Client: What is the target?

Consultant: It is a histidine-containing phosphotransfer (HPt) domain protein from Rikenellaceae. Such domains relay phosphoryl groups in bacterial signalling.

Client: Here is the target sequence: MLYDLTELKIYSNGDKEFEADMFQTFLNQTSEFLSKTEYYLLQNNMVEIGRIAHKFKSSVSIFGMAAIRQNLDFIEDACRKNADKDHIEKIYNALKVQIMQVVPQIKAEKKLCLK

And here is the starting 66-residue minibinder: VSREALKELVQKVLEMIDSGASLDDIMNEFIKFIEEEGITDDDDDYYLFILLARVLIRRRKRRSKQ

Structure prediction before any mutation:
């Protein structure tokens, strides 16, 4: 399973409005991360890719997305070590597949939360 | 900063919002937390705190418009 809501539920303590806000925040930050990473790949700006991967880990971590977190760690480490664009892009493509799988699941969780 | 301290902060601020605390009261609680826990901008805890604080501020602002 690509996510785990155990930690979120501890923060929310049954507050469904808070949970829905957290789900929406994840969806917004995910869209921003994908868009900016692809832009910076085209610009060959690996420093900025590392920075936005580091920032996005906060959203990914609170939703228990361990596999996605690991690929963000790999991107951040590769960017810090000045790995070439092809290596970073390979990790990103694997990460994007995982993100495309989890996004509809988080959308469904938000719908259930608002019922 | 510990995850337990963050969880306590979120629960406290949610209760403050439900009790009608002002945005200033909530901001002072965040400042107090930063000072007590010594949050730095080089780790996951900083961005997690910022994420949580932004969600809580948005919720407080939404309650003001009701």
């Amino acid at each position: 399973m690509l996510y785990d809501l155990t930690e979120l539920k501890i923060y929310s303590n049954g507050d469904k409005e808070f949970e829905a806000d957290m789900f929406q925040t994840f969806l917004n930050q995910t869209s921003e991360f994908l868009s900016k990473t692809e832009y910076y790949l085209l610009q060959n700006n690996m420093v900025e890719i590392g920075r936005i991967a580091h920032k996005f880990k906060s959203s990914v971590s609170i939703f228990g997305m361990a596999a996605i977190r690991q690929n963000l760690d790999f991107i951040e480490d590769a960017c810090r070590k000045n790995a070439d664009k092809d290596h970073i892009e390979k990790i990103y493509n694997a990460l994007k597949v995982q993100i495309m799988q989890v996004v509809p699941q988080i959308k469904a969780e938000k719908k259930l939360c608002l019922k | 900063v510990s995850r337990e301290a963050l969880k306590e902060l979120v629960q406290k601020v949610l209760e403050m919002i439900d009790s009608g605390a002002s945005l200033d009261d909530i901001m002072n609680e965040f400042i107090k937390f930063i000072e007590e826990e010594g949050i730095t901008d080089d780790d996951d805890d900083y961005y997690l705190f910022i994420l949580l604080a932004r969600v809580l501020i948005r919720r407080r602002k939404r309650r003001s418009k009701q």

Where does it sit?

Consultant: Its first and third helices cover a mostly helical site, where the target's Tyr11, Phe18, Met22 and Ile62 form a hydrophobic patch bordered by acidic Glu7, Asp15, Glu17 and Asp21. All structures and outcomes here are computed, with no affinity measured. Each candidate carries binder mutations and is compared with the parent, the best design so far.

Client: Take K7A. The binder's Lys7 lies against target Ile10 and Tyr11.

Consultant: It is predicted to boost binding, so this candidate becomes the parent. Ala7 keeps only the Tyr11 contact. Lysine had no salt bridge here, and a small, helix-favoring residue may simply fit more easily.

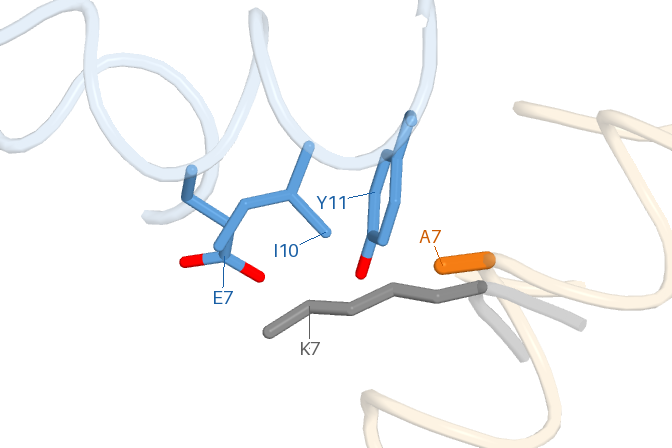
K7A beside Glu7, Ile10 and Tyr11, with the old side chain gray, the new one orange and target residues blue. In every panel, a dashed line is a polar contact in that particular model; only those that persist from model to model count as bonds in the text.

Client: What about Y47F? Tyr47 rests on the target's His54 and Lys55.

Consultant: The mutation is predicted to be harmless but brings no gain, so the parent stays. Phenylalanine keeps both contacts, suggesting that the hydroxyl adds little.

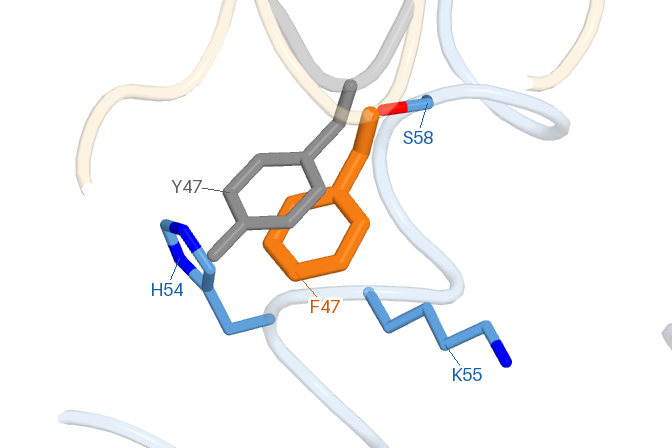
Y47F with target His54, Lys55 and Ser58.

Client: Suppose we combine V10L, L52I and R59K. Val10 touches target Tyr11 and Phe18, Leu52 touches Tyr11 and Met22, and Arg59 forms salt bridges with Asp15 and Glu17.

Consultant: That candidate underperforms badly in silico. Leu10 keeps both aromatic partners, but Ile52 loses Met22, and Lys59 retains the bridges without arginine's packing against Glu17. The fit may suffer in several places, and this comparison cannot separate them.

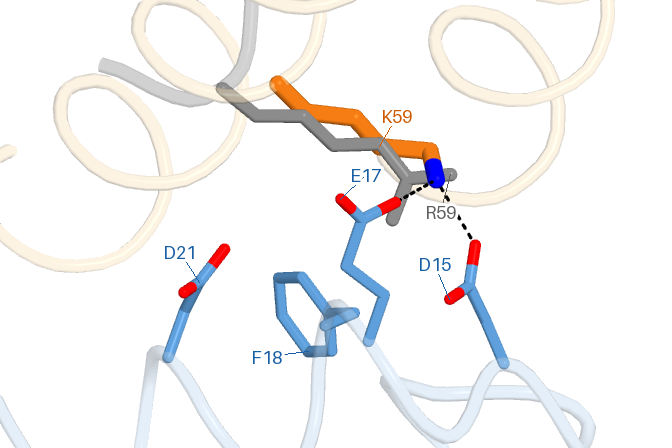
R59K with target Asp15, Glu17, Phe18 and Asp21.

Client: And A7M with Q11N? Ala7 meets target Tyr11, while the binder's Gln11 hydrogen-bonds to the target's Ile10 backbone and leans on Asn13.

Consultant: Together they are predicted to weaken binding. Met7 reaches target Glu7, Ile10 and Tyr11, whereas the shorter Asn11 loses the hydrogen bond and only grazes its neighbors. Either renewed bulk at position 7 or lost reach at 11 could be responsible.

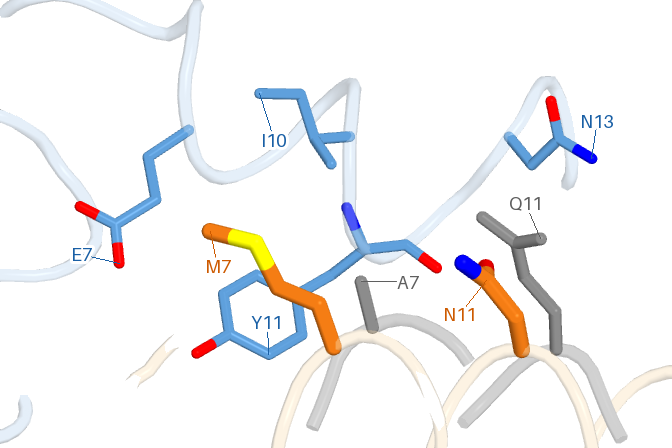
A7M and Q11N with target Glu7, Ile10, Tyr11 and Asn13.

Client: How about V10L with R58L? Val10 sits on target Tyr11 and Phe18, and Arg58 hydrogen-bonds to Thr25.

Consultant: The pair is predicted to diminish binding sharply. Leu10 keeps its partners, and Leu58 trades the hydrogen bond for packing on target Asp21. Elsewhere, binder Gln11, Leu14 and Leu51 each lose a contact. V10L now appears in two large setbacks, so the larger side chain may push the helix away, though it is never tested alone.

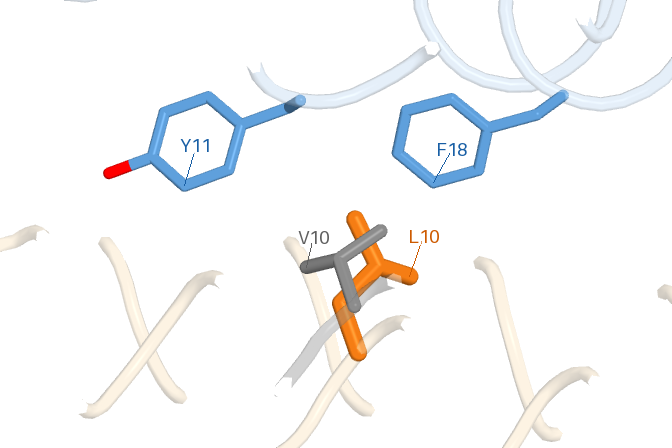
V10L with target Tyr11 and Phe18.

Client: What does L14G do? Leu14 lies against the target's Asp15 and Phe18.

Consultant: It is predicted to be very harmful. Gly14 makes no lasting contact, and binder Arg59 loses its hold on target Glu17. Removing the side chain probably uncovers the edge of the hydrophobic patch, and glycine may also loosen the helix.

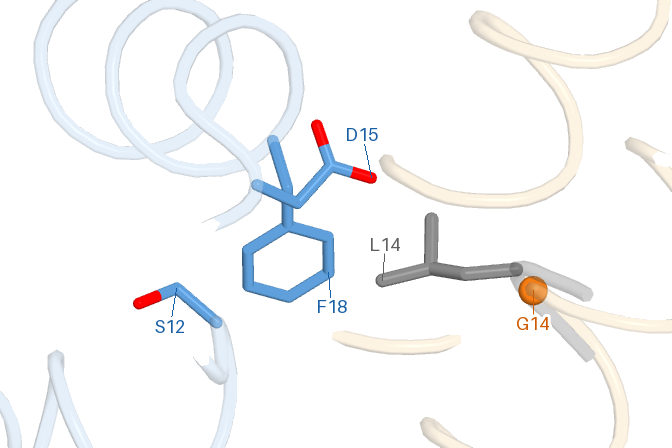
L14G with target Ser12, Asp15 and Phe18.

Client: Consider L14I, L51A and V55S. Leu14 covers target Asp15 and Phe18; Leu51 touches Met22, Thr25 and Ser59; Val55 touches Phe18, Met22 and Thr25.

Consultant: In silico, this underperforms by a wide margin. Ile14 merely brushes target Tyr11 and Asn13, Ala51 keeps only Met22, and Ser55 only Phe18. Binder Arg58 gains a salt bridge to target Asp21, but that apparently cannot offset the combined loss of nonpolar packing.

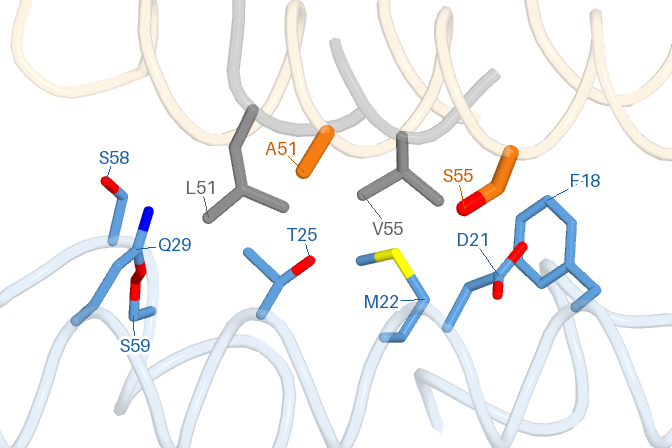
L51A and V55S with target Phe18, Asp21, Met22, Thr25, Gln29, Ser58 and Ser59.

Client: What of D44N, L56I and R63K? Asp44 skims target His54 and Ser58, Leu56 rests on Phe18, and Arg63 pairs with Glu17.

Consultant: Binding is predicted to weaken greatly. Asn44 remains peripheral and Ile56 still meets Phe18, but Lys63 has no stable partner. The lost salt bridge is a plausible cause, although branched isoleucine could also fit the helix less well.

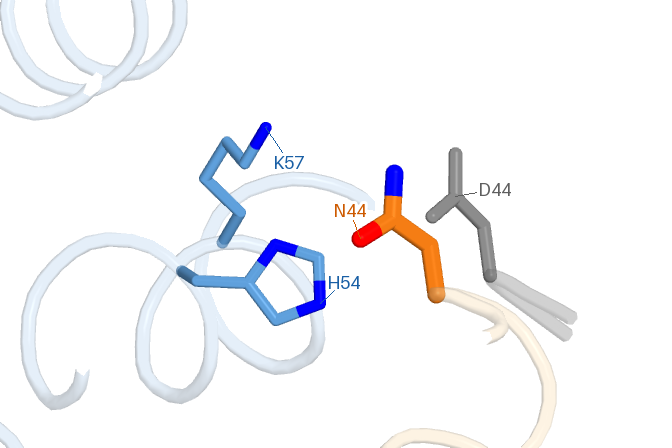
D44N with target His54 and Lys57.

Client: And R3Q plus R59Y? Arg3 forms a salt bridge with target Glu7, and Arg59 with Asp15 and Glu17.

Consultant: This combination is predicted to be harmful. Gln3 settles against target Ile10 and Tyr11, and Tyr59 against Glu17 and Phe18. Both positions exchange charge pairing for packing, which seems a poor trade along an acidic border.

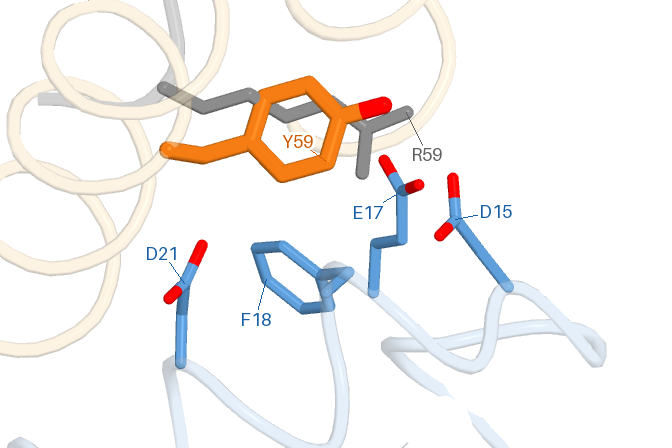
R59Y with target Asp15, Glu17, Phe18 and Asp21.

Client: How does R3L fare with R62G? Arg3 pairs with target Glu7, and Arg62 with Glu17 and Asp21.

Consultant: The candidate underperforms in silico. Leu3 nestles against target Glu7, Ile10 and Tyr11, Gly62 has no lasting contact, and binder Arg63 also loses its bridge to Glu17. Again, added packing seems not to replace charge pairing, though neither mutation can be blamed individually.

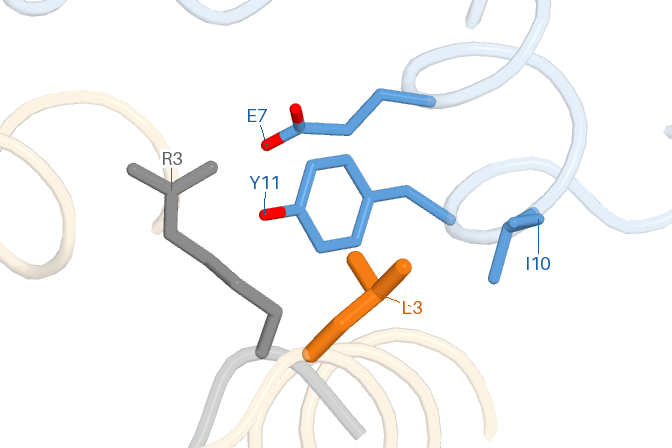
R3L with target Glu7, Ile10 and Tyr11.

Client: Take Q11I alone. The binder's Gln11 has that hydrogen bond to the target's Ile10 backbone and touches Asn13.

Consultant: Predicted binding is about unchanged, and we keep the parent. Ile11 still meets Asn13 but cannot make the side-chain hydrogen bond, which therefore looks dispensable.

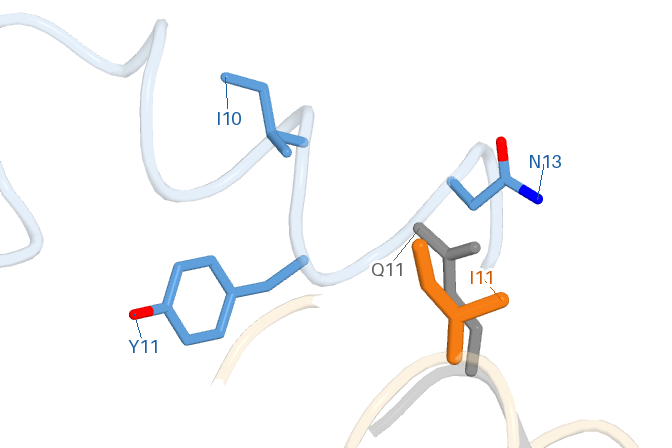
Q11I with target Ile10, Tyr11 and Asn13.

Client: What about L52I by itself? Leu52 contacts target Tyr11 and Met22.

Consultant: It performs much like the parent in silico and is not kept. Ile52 holds both partners and adds target Ile62, while binder Leu14 slips off Phe18. Either hydrophobic shape seems to serve, which points the earlier triple's setback toward V10L, R59K or the combination.

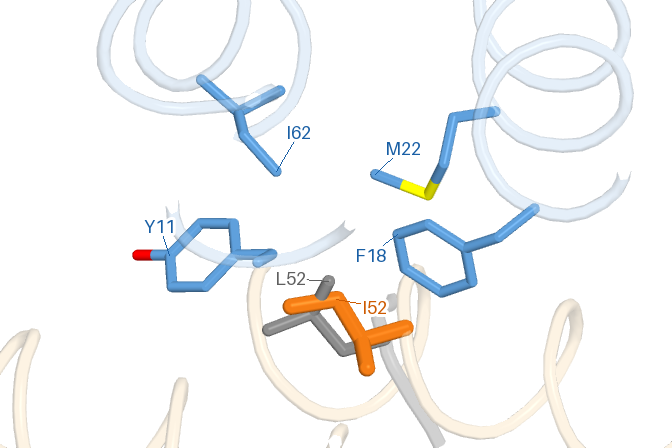
L52I with target Tyr11, Phe18, Met22 and Ile62.

Client: And L48E? Leu48 leans on the target's Ile62.

Consultant: It is predicted to be harmless, with no advantage over the parent. Glu48 still touches Ile62, though it brings a negative charge near target Glu7. Binder Arg3 gains packing on Glu7 and Tyr11, perhaps compensating.

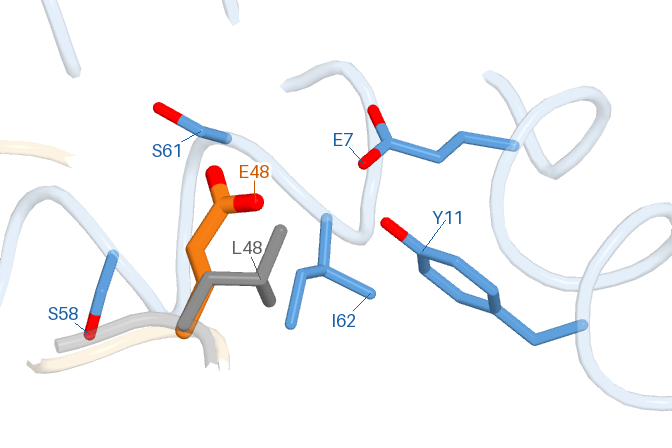
L48E with target Glu7, Tyr11, Ser58, Ser61 and Ile62.

Client: What happens with Y47P, replacing the ring that lies on target His54 and Lys55?

Consultant: It is predicted neither to boost nor to diminish binding. Pro47 loses both contacts and just grazes target Ser58, so that packing appears to matter little. Proline may be tolerated because the position is near the start of its helix.

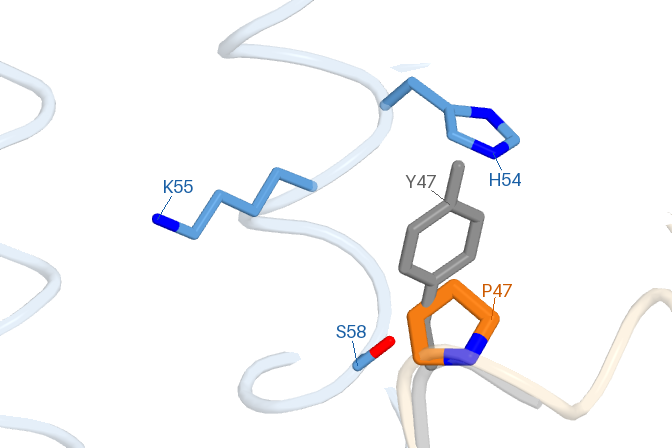
Y47P with target His54, Lys55 and Ser58.

Client: Suppose we make D44T, Y47H and R62V. Asp44 skims target His54 and Ser58, Tyr47 meets His54 and Lys55, and Arg62 bridges Glu17 and Asp21.

Consultant: These are predicted to diminish binding. Thr44 stays marginal, His47 keeps only Lys55, and Val62 has no stable contact. Given the tolerance at position 47, losing Arg62's salt bridges is the likeliest explanation, though it is not isolated.

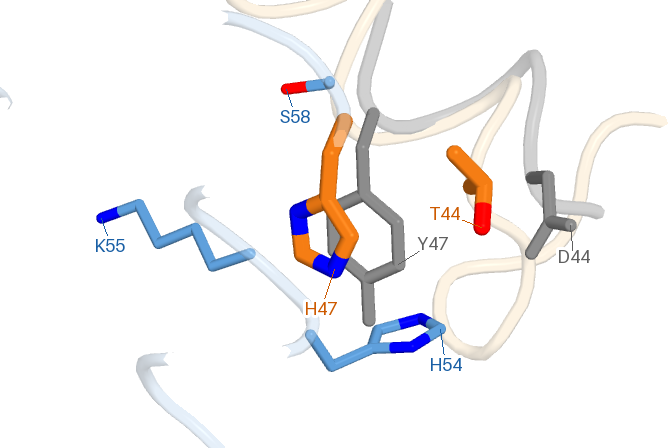
Y47H and D44T with target His54, Lys55 and Ser58.

Client: How about V10A? Val10 touches target Tyr11 and Phe18.

Consultant: This candidate is level with the parent in silico, so it is set aside. Ala10 keeps Tyr11 and gives up Phe18, while binder Arg3 gains a backbone hydrogen bond with Tyr11. Position 10 may accept shrinking more readily than growing.

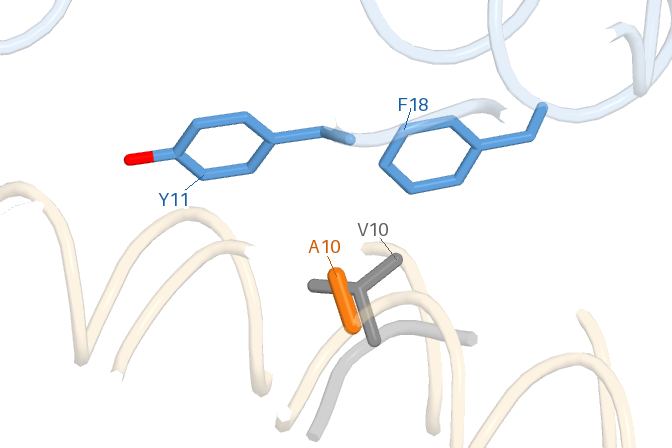
V10A with target Tyr11 and Phe18.

Client: And Y47T, again at the tyrosine against target His54 and Lys55?

Consultant: Predicted binding hardly moves, and the parent stands. Thr47 only brushes target Lys55 and Ser58, further suggesting that no aromatic ring is needed here.

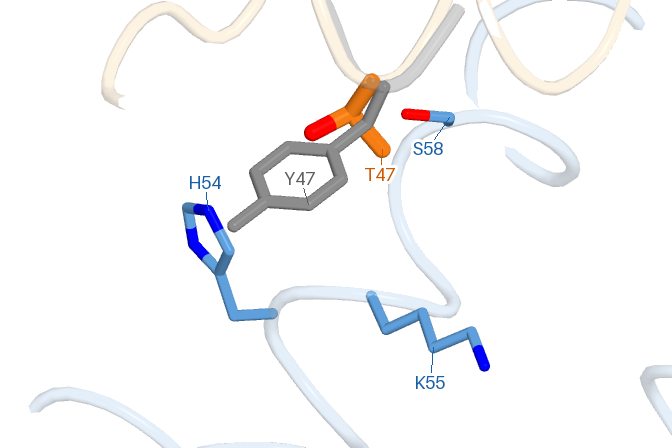
Y47T with target His54, Lys55 and Ser58.

Client: What about E4K with L51T? Glu4 has no stable target contact, and Leu51 lies on target Met22, Thr25 and Ser59.

Consultant: The pair is predicted to strengthen binding and becomes the new parent. Thr51 gives up that packing and hydrogen-bonds to target Gln29, so a small polar residue may suit this edge of the patch. Lys4 has no steady partner, but its charge could favor the acidic surface from a distance. Either might supply the gain.

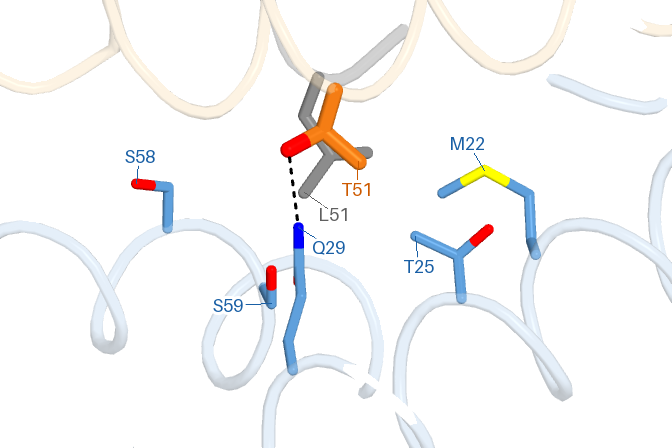
L51T with target Met22, Thr25, Gln29, Ser58 and Ser59.

Client: Consider D43S, L48K and R58M. Asp43, in a loop, grazes target His54, Leu48 rests on Ile62, and Arg58 has no steady contact in this parent.

Consultant: This candidate outperforms the parent in silico, and all three mutations are kept. Lys48 retains Ile62 and adds a salt bridge to target Glu7, while Met58 lies against Asp21. Ser43 still only skims His54, but neighboring binder Asp42 gains a backbone hydrogen bond to it. Lysine's long chain and charged tip seem well matched to their surroundings, although the credit cannot be divided.

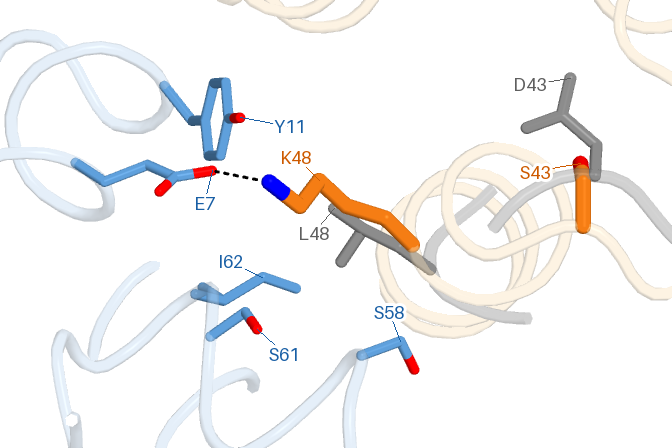
L48K and D43S with target Glu7, Tyr11, Ser58, Ser61 and Ile62.

Client: Which design is best overall?

Consultant: That one, carrying E4K, K7A, D43S, L48K, L51T and R58M. It far outperforms the starting design in silico, with a confidently predicted interface. Its sequence is: VSRKALAELVQKVLEMIDSGASLDDIMNEFIKFIEEEGITDDSDDYYKFITLARVLIMRRKRRSKQ

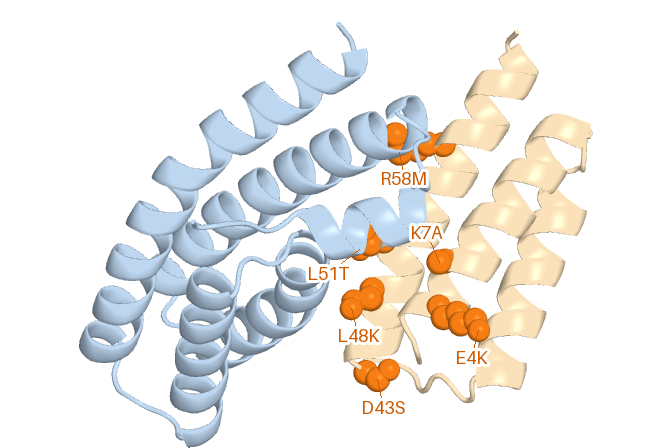
The final complex, with the target pale blue, the binder pale orange and side chains that differ from the start as orange spheres.

Client: So what does this target want from a binder?

Consultant: The predictions favor nonpolar side chains over the target's Tyr11, Phe18 and Met22, supplied by binder Leu6, Val10, Leu52, Val55 and Leu56. They favor alanine at position 7, valine or alanine at 10, and leucine or isoleucine at 52. Leu14 is worth keeping, even though it has no steady contact in the final model.

Around that core, they favor positive charges facing the acidic border: binder Arg3 and Lys48 at target Glu7, and Arg59, Arg62 and Arg63 at the cluster of Asp15, Glu17 and Asp21. Thr51 and Met58 belong to improved combinations, though Thr51 ends up against target Ile62 without its Gln29 hydrogen bond. Binder position 47 is permissive, and 11 accepts isoleucine.

The clearest thing to avoid is glycine at 14. With less certainty, since these mutations come in groups, the predictions also disfavor leucine at 10, thinning the core with serine at 55, and replacing the arginines that hold salt bridges, even with lysine.